The target is an SRPBCC family protein from Actinomycetota, possibly a single domain of it: MDVEASMQAPCTPDRLFGFVDELTDYPSWMPLAHRVVTADPEPDGRPVWEVELRARLGPFARSKRLRMVRTLHEPDGSSGGRVRYERAERDGRSHSPWVLDAVVVADDGGSRLDMALHYGGALWTGGVMEKVLADQIVAGRERLLELVR

The starting design is a 69-residue minibinder: DREAEERASEAFVEALESRDGLPAARRVAERFRRGSSPETAERFARRVALQAFIKGEPDDDSTFEREPQ

Here is the predicted structure of the unmutated complex.
């Protein structure tokens, strides 16, 4: 499954990139990311976070924890930058891939964020989940626009 | 109607917690879809999809809670 979304913001690319450059910033604007905490880095120094995803349905709530490593980090100053996070667990089990990509560029007097989520697991929904995840990104866009004002 | 959709949502979540997990929940959703308009079926699928996504595959760990109203 691959979900893509883009947003334009009326701020500098550097400022917009600051909201995606570390996973600890995501809970402030991405509803699905309920809590993110820093974890011990990889042996090679790459930073790691534990991410709690959480969703409610009426009186019910469900959470999942992901261990995410920043596997690509290419800040580009006033031109924005690129970042990628990948799920890497340490429990000795095999897990479906989770890859989150973010690219920020200058765009028409402001900036644009392009996001992509790749999930390699089996999905039941025949395209409905892609739409739901896109809706989460749209809600995040509205919140993020408030934060950059 | 809204009451039937709410009952189906609860049945879906309870099926996710059963031994069969996602297959059982899928059966609940399919039964509801067959008895519903396309618009009602779409709304239901969107409503429950994040629960299935967060639950994930059989070997994934997740935490489930019933919160007080």
């Amino acid at each position: 499954m691959d979900v893509e979304a883009s947003m334009q913001a009326p701020c500098t690319p550097d400022r917009l990139f600051g909201f995606v450059d570390e996973l600890t910033d995501y809970p402030s604007w991405m509803p699905l990311a309920h809590r993110v905490v820093t974890a011990d880095p990889e042996p090679d120094g790459r930073p790691v976070w534990e991410v709690e995803l959480r969703a409610r349905l009426g009186p019910f709530a469900r959470s999942k924890r992901l261990r995410m490593v920043r596997t690509l980090h290419e800040p580009d100053g006033s031109s924005g930058g690129r970042v990628r996070y990948e799920r890497a667990e340490r429990d000795g089990r095999s897990h479906s891939p989770w890859v989150l990509d973010a690219v920020v560029v200058a765009d028409d007097g402001g900036s644009r964020l392009d996001m992509a989520l790749h999930y390699g697991g089996a999905l039941w929904t025949g395209g409905v989940m892609e739409k739901v995840l896109a809706d989460q990104i749209v809600a995040g866009r509205e919140r993020l626009l408030e934060l950059v004002r | 109607d809204r009451e039937a959709e709410e009952r189906a949502s609860e049945a879906f979540v309870e099926a996710l917690e059963s031994r069969d997990g996602l297959p059982a929940a899928r059966r609940v959703a399919e039964r509801f879809r067959r008895g519903s308009s396309p618009e009602t079926a779409e709304r239901f699928a969107r409503r429950v999809a994040l629960q299935a996504f967060i639950k994930g595959e059989p070997d994934d760990d997740s935490t489930f809670e019933r919160e007080p109203q």

The site combines target strands running from Leu53 to Arg65, rich in basic residues, with nearby loops and a helix bearing Met129 and Val132. The binder meets it mainly through its third helix, a loop and a short strand. All structures and binding effects here come from computation, not experiment.

Problem: Evaluate how D61Y affects this binder compared with the starting design.

Solution: It probably matches the start, which remains the current lead. In the binder's strand, Asp61 forms a salt bridge with target Arg93. Tyrosine hydrogen-bonds to that arginine and rests against it, apparently an even trade.

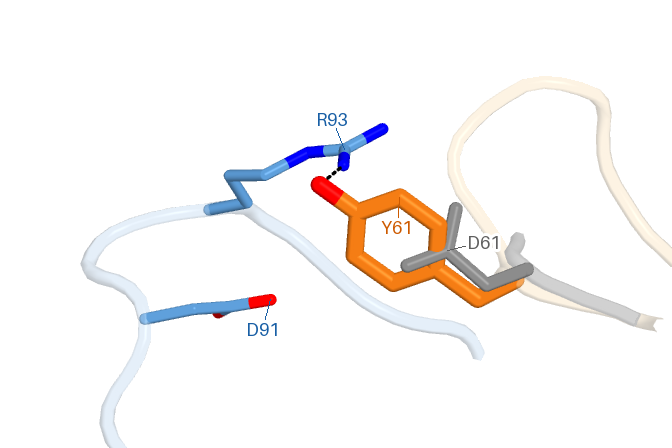
D61Y, with the old side chain gray, the new one orange, and target Asp91 and Arg93 blue. In every panel, a dashed line is a polar contact in that particular model; the discussion ignores those that don't recur across predictions.

Problem: Is F53R a gain-of-affinity substitution?

Solution: No, predicted affinity falls sharply. Phe53, on the binder's third helix, nestles among target Met1, Trp98, Tyr119, Leu123, Met129 and Leu133. The arginine variant cannot be placed reliably, but a charge presumably suits this hydrophobic pocket poorly.

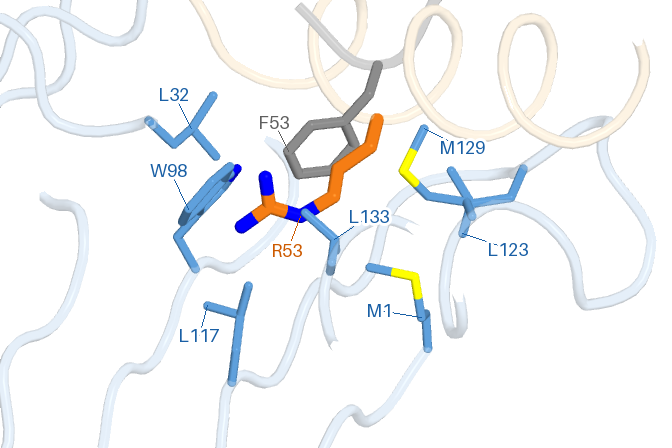
F53R laid onto the earlier pose, near target Trp98, Leu123 and Met129.

Problem: Do D59N and E67V together cost us anything in binding?

Solution: No, they gain predicted binding and give us a new lead. Binder loop residue Asn59 adds a hydrogen bond to the backbone of target Ser94. Past the binder's strand, Val67 trades salt bridges with target Arg54 and Arg56 for packing against Arg56, keeping its backbone bond to Pro59. Neither substitution can be credited alone.

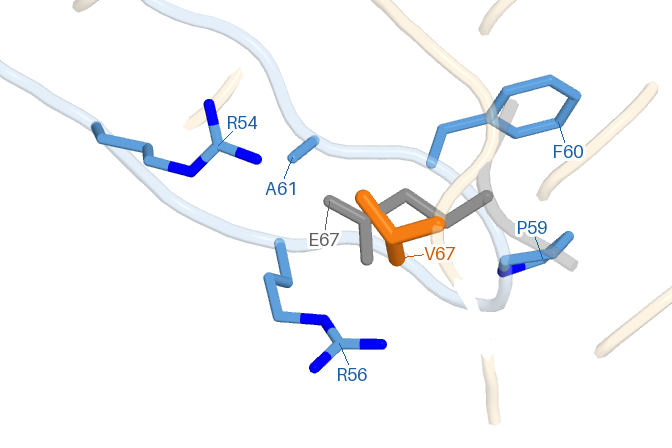
E67V beside target Arg54, Arg56 and Pro59.

Problem: What's the binding verdict on E65F?

Solution: Indifferent: no real change is predicted, so the lead stays. This binder strand position loses its salt bridge to target Arg54, but the ring lies against Arg54 and Ala61, which may compensate.

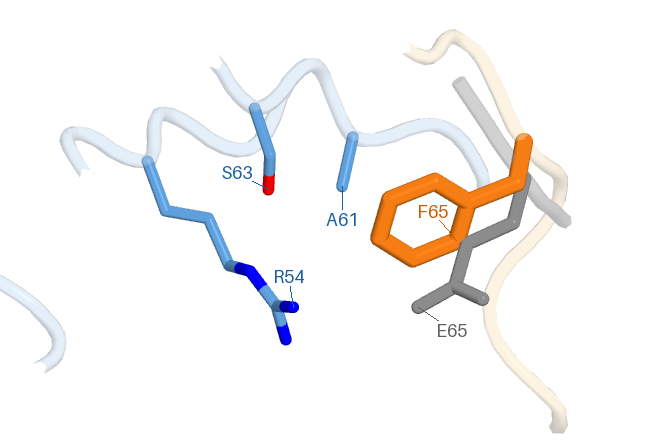
E65F beside target Arg54, Ala61 and Ser63.

Problem: Would F53D be a step backward for this binder?

Solution: Yes, modelled binding worsens. Aspartate hydrogen-bonds to target Tyr119 and still touches Met129, but loses the ring's contacts with Met1, Trp98 and Leu123. The pocket seems to disfavor either charge.

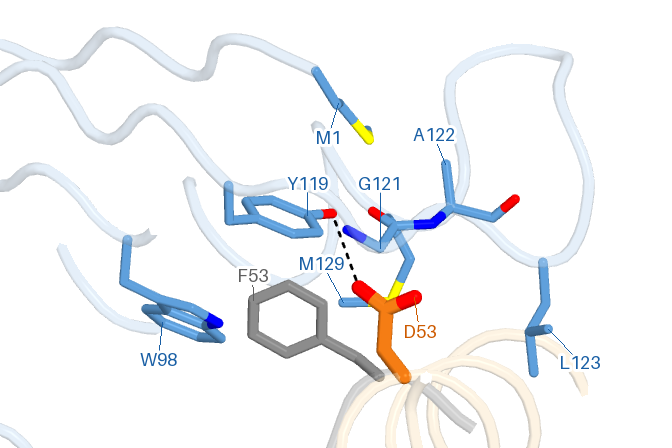
F53D among target Trp98, Tyr119 and Met129.

Problem: How does K55R with E57F compare with the current lead?

Solution: It probably underperforms. On the binder's third helix, Arg55 keeps a positive charge beside target Arg62, as lysine does. In the loop, Phe57 exchanges hydrogen bonds to target Ser96 and Tyr119 for contact with Gly121 and Ala122. Either change could be responsible.

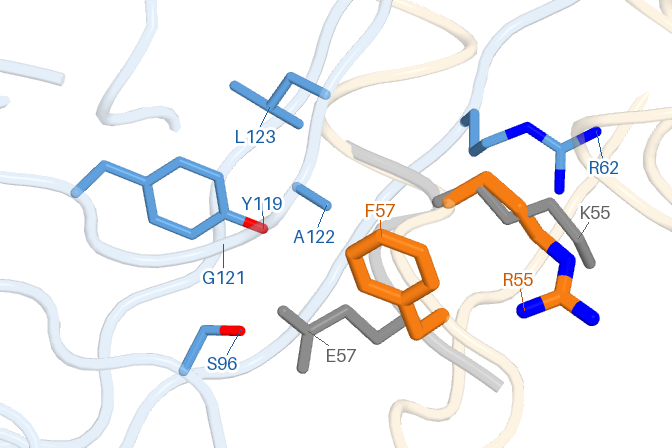
K55R and E57F near target Arg62, Ser96 and Tyr119.

Problem: Is I54L a gain-of-affinity substitution?

Solution: Yes, predicted affinity improves, and Leu54 is carried forward. This third-helix residue keeps most of isoleucine's neighbors, including target Leu53, Arg62 and Lys64, though it loses a backbone hydrogen bond to Lys64. Binder Asp61 gains backbone pairing with target Arg65. Leucine's shape and greater helix preference may let the interface settle better.

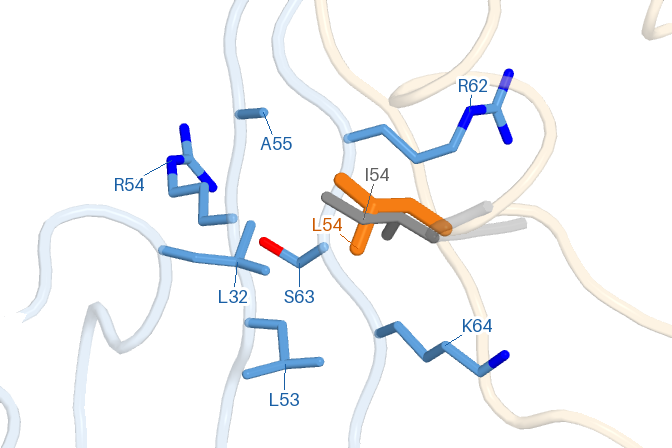
I54L among target Leu53, Arg62 and Lys64.

Problem: Does Q51I cost us anything in binding?

Solution: No cost; computed binding holds, and the lead is unchanged. Gln51, on the binder's third helix, hydrogen-bonds to the backbone of target Ala55. Isoleucine cannot, but its packing against Ala55, Leu57 and Arg62 seems to make up the difference.

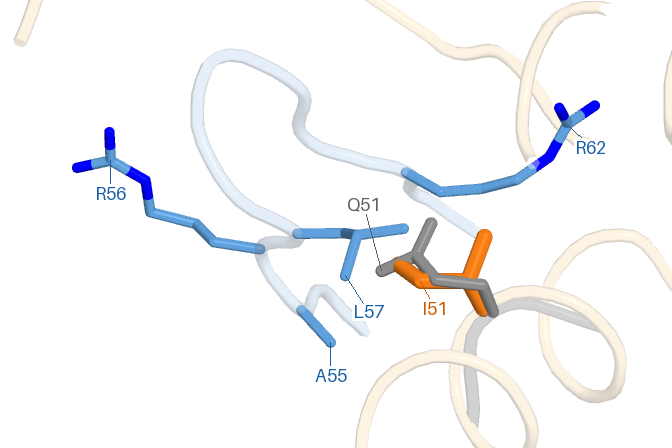
Q51I beside target Ala55, Leu57 and Arg62.

Problem: What's the binding verdict on R47K with E65Y?

Solution: Unfavorable: weaker predicted binding. Lys47, on the binder's third helix, preserves contact with target Leu57. Binder Tyr65 hydrogen-bonds to target Ser63 but, unlike glutamate or phenylalanine, leaves Arg54 unengaged. That may matter, although the pair obscures the cause.

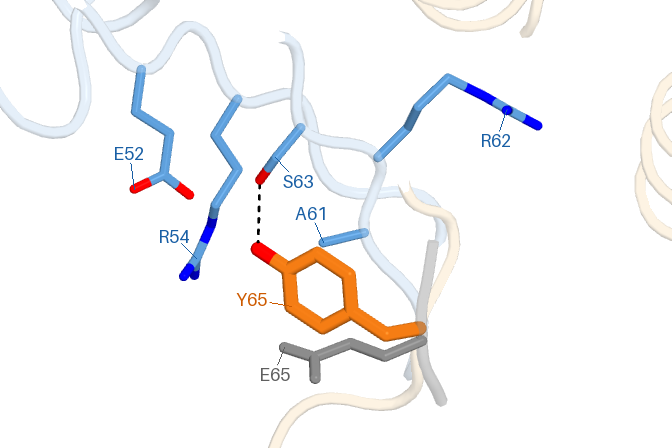
E65Y near target Arg54, Ala61 and Ser63.

Problem: Would D60L be a step backward?

Solution: Yes, binding is expected to worsen. Binder loop residue Asp60 forms salt bridges with target Lys64 and Arg87, whereas leucine only grazes Arg93. This basic patch appears to need an acidic partner.

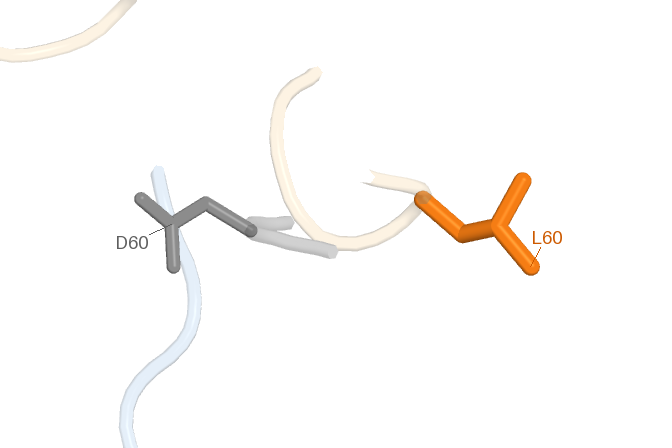
D60L, with the old binder laid onto the new pose and no target residue drawn.

Problem: Evaluate N59H against the current lead.

Solution: It probably matches the lead, which we keep. Histidine still leans on target Arg93 but gives up hydrogen bonds to Arg93 and Ser94, suggesting that those bonds are dispensable.

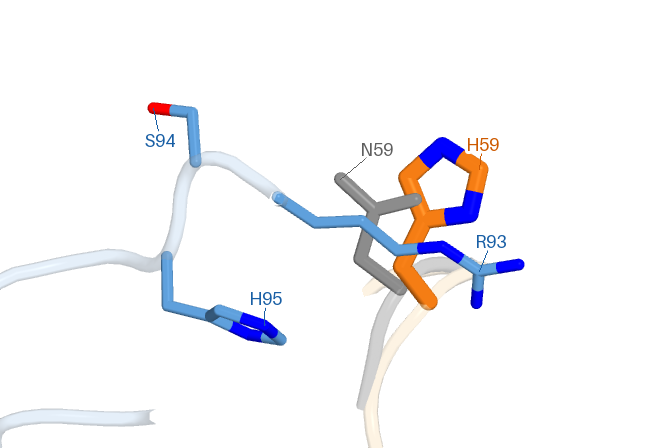
N59H beside target Arg93, Ser94 and His95.

Problem: Is E65V a gain-of-affinity substitution?

Solution: No, it greatly reduces predicted affinity. Backbone pairing with target Ala61 survives, but valine offers Arg54 neither glutamate's salt bridge nor phenylalanine's packing. Reaching that arginine looks important.

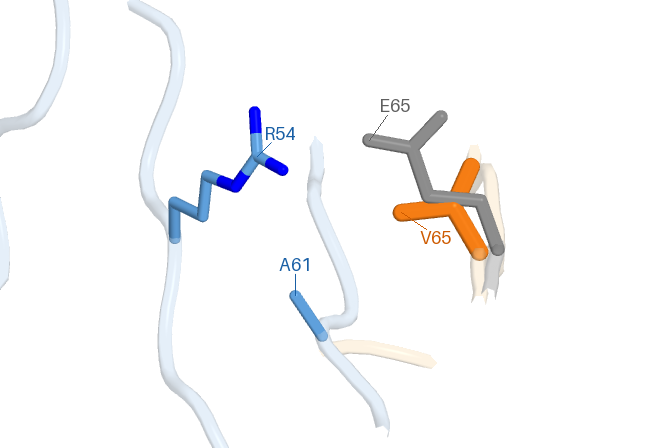
E65V near target Arg54 and Ala61.

Problem: Does T63E cost us anything in binding?

Solution: Yes, predicted binding drops. This binder strand residue keeps its backbone pairing with target Ser63 and even adds a salt bridge to Arg65, so the contacts do not explain the loss.

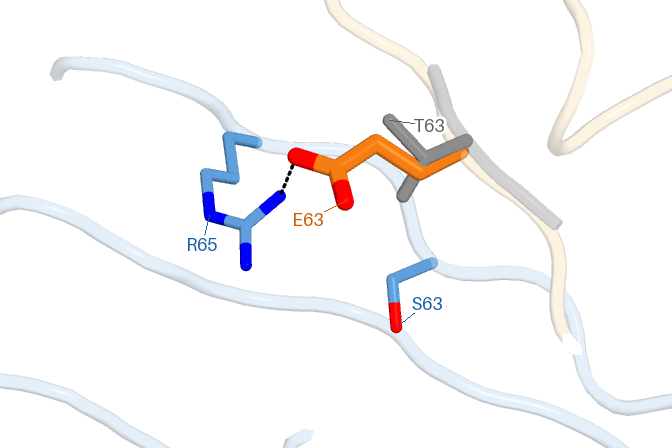
T63E beside target Ser63 and Arg65.

Problem: What's the binding verdict on L50E with L54M?

Solution: Unfavorable: modelled binding weakens. On the binder's third helix, Glu50 loses leucine's contact with target Leu32 and sets a charge against nonpolar Ala55, Met129 and Val132. Binder Met54 loses contact with target Arg54. Burying the charge is plausibly costly, but neither substitution is tested alone.

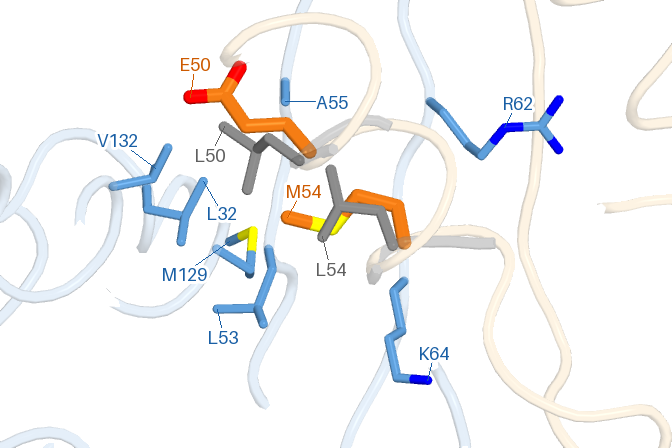
L50E and L54M among target Leu32, Ala55, Met129 and Val132.

Problem: Would F53Y with T63S be a step backward?

Solution: No, the prediction is more like standing still, and neither is kept. Binder Tyr53 hydrogen-bonds to target Trp98, perhaps offsetting packing that shrinks to Met129 alone. Binder Ser63 retains threonine's backbone pairing with the target's Ser63.

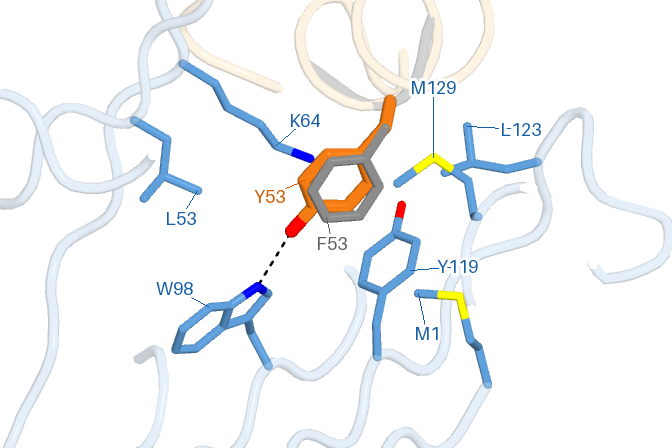
F53Y among target Trp98, Tyr119 and Met129.

Problem: How does E17D with G56L compare with the current lead?

Solution: It probably underperforms by a wide margin. Asp17, on the binder's first helix, keeps the salt bridge to target Arg62. Binder loop residue Gly56 scarcely meets the target, while leucine reaches Trp124, and binder Arg26, Phe53 and Leu54 each lose a contact. The loop may need glycine's flexibility, though the pair leaves this uncertain.

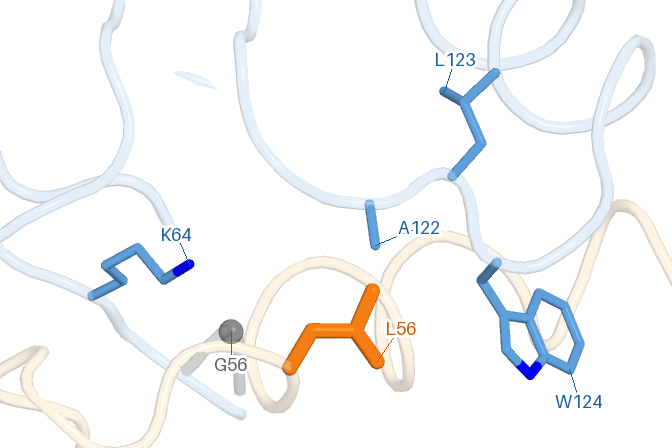
G56L near target Lys64, Leu123 and Trp124.

Problem: Is N59W a gain-of-affinity substitution?

Solution: No, it reduces predicted affinity. Tryptophan lies against target Arg93 and His95 and keeps the bond to Ser94. It loses the hydrogen bond to Arg93, but so does histidine without penalty. The contacts give no clear reason, though bulk may play a part.

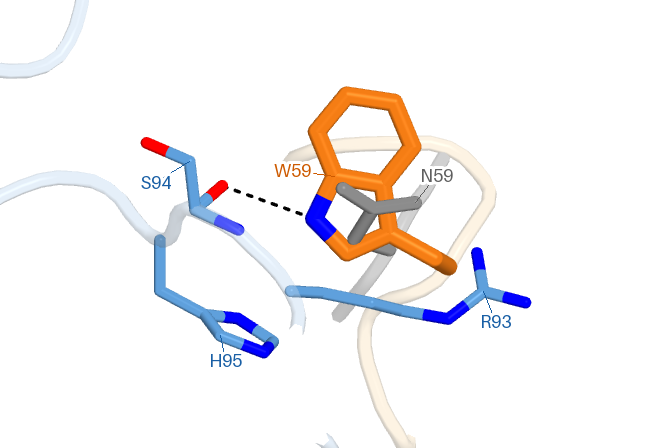
N59W beside target Arg93, Ser94 and His95.

Problem: Does E10V cost us anything in binding?

Solution: No, it gains predicted binding and becomes the current lead. On the binder's first helix, both side chains touch target Pro59 and Phe60, a nonpolar surface that likely suits valine better. Binder Phe12, Ala49 and Thr63 also gain contacts with target Leu57, Thr125 and Arg65, respectively.

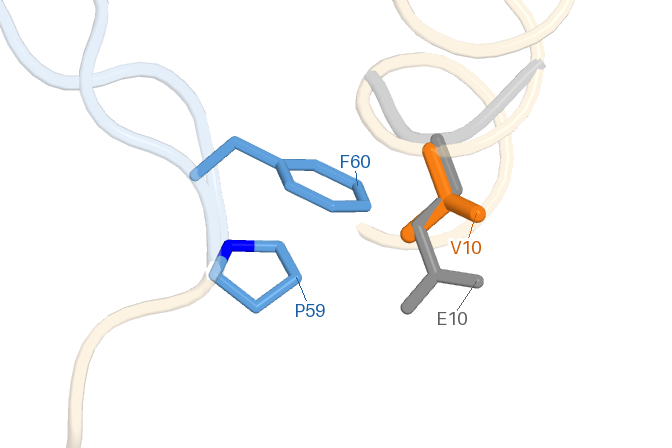
E10V beside target Pro59 and Phe60.

The best design overall carries E10V, I54L, D59N and E67V, and is predicted to bind far better than the start: DREAEERASVAFVEALESRDGLPAARRVAERFRRGSSPETAERFARRVALQAFLKGEPNDDSTFERVPQ

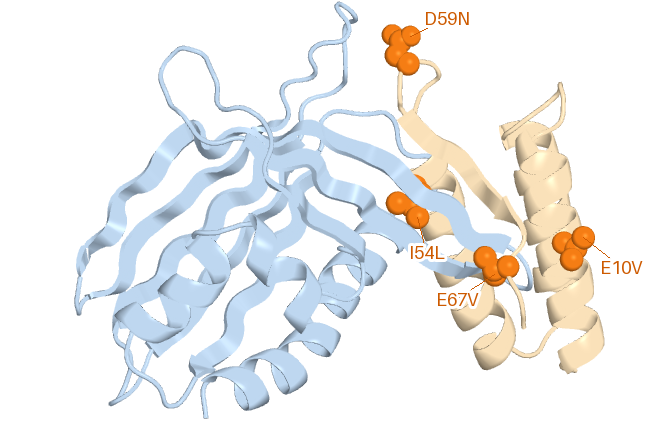
The final complex, with the target pale blue, the binder pale orange and the changed side chains as orange spheres.

So what does this target want? The predictions favor a hydrophobic face on the binder's third helix, with an aromatic ring at 53, leucine at 54 and probably leucine at 50, supported by valine at 10 on the first helix. They favor aspartate at 60 facing target Lys64 and Arg87, and a backbone-paired strand whose residue 65 reaches target Arg54, as glutamate and phenylalanine do. Binder Asn59 and Val67 are favored as a pair, while positions 51 and 61 show some tolerance.

The predictions argue against a charge at binder position 53, tryptophan at 59, leucine at 60, glutamate at 63 and valine at 65. Less certainly, because the evidence comes from paired substitutions, they also discourage a charge at 50, bulk at 56 and phenylalanine at 57.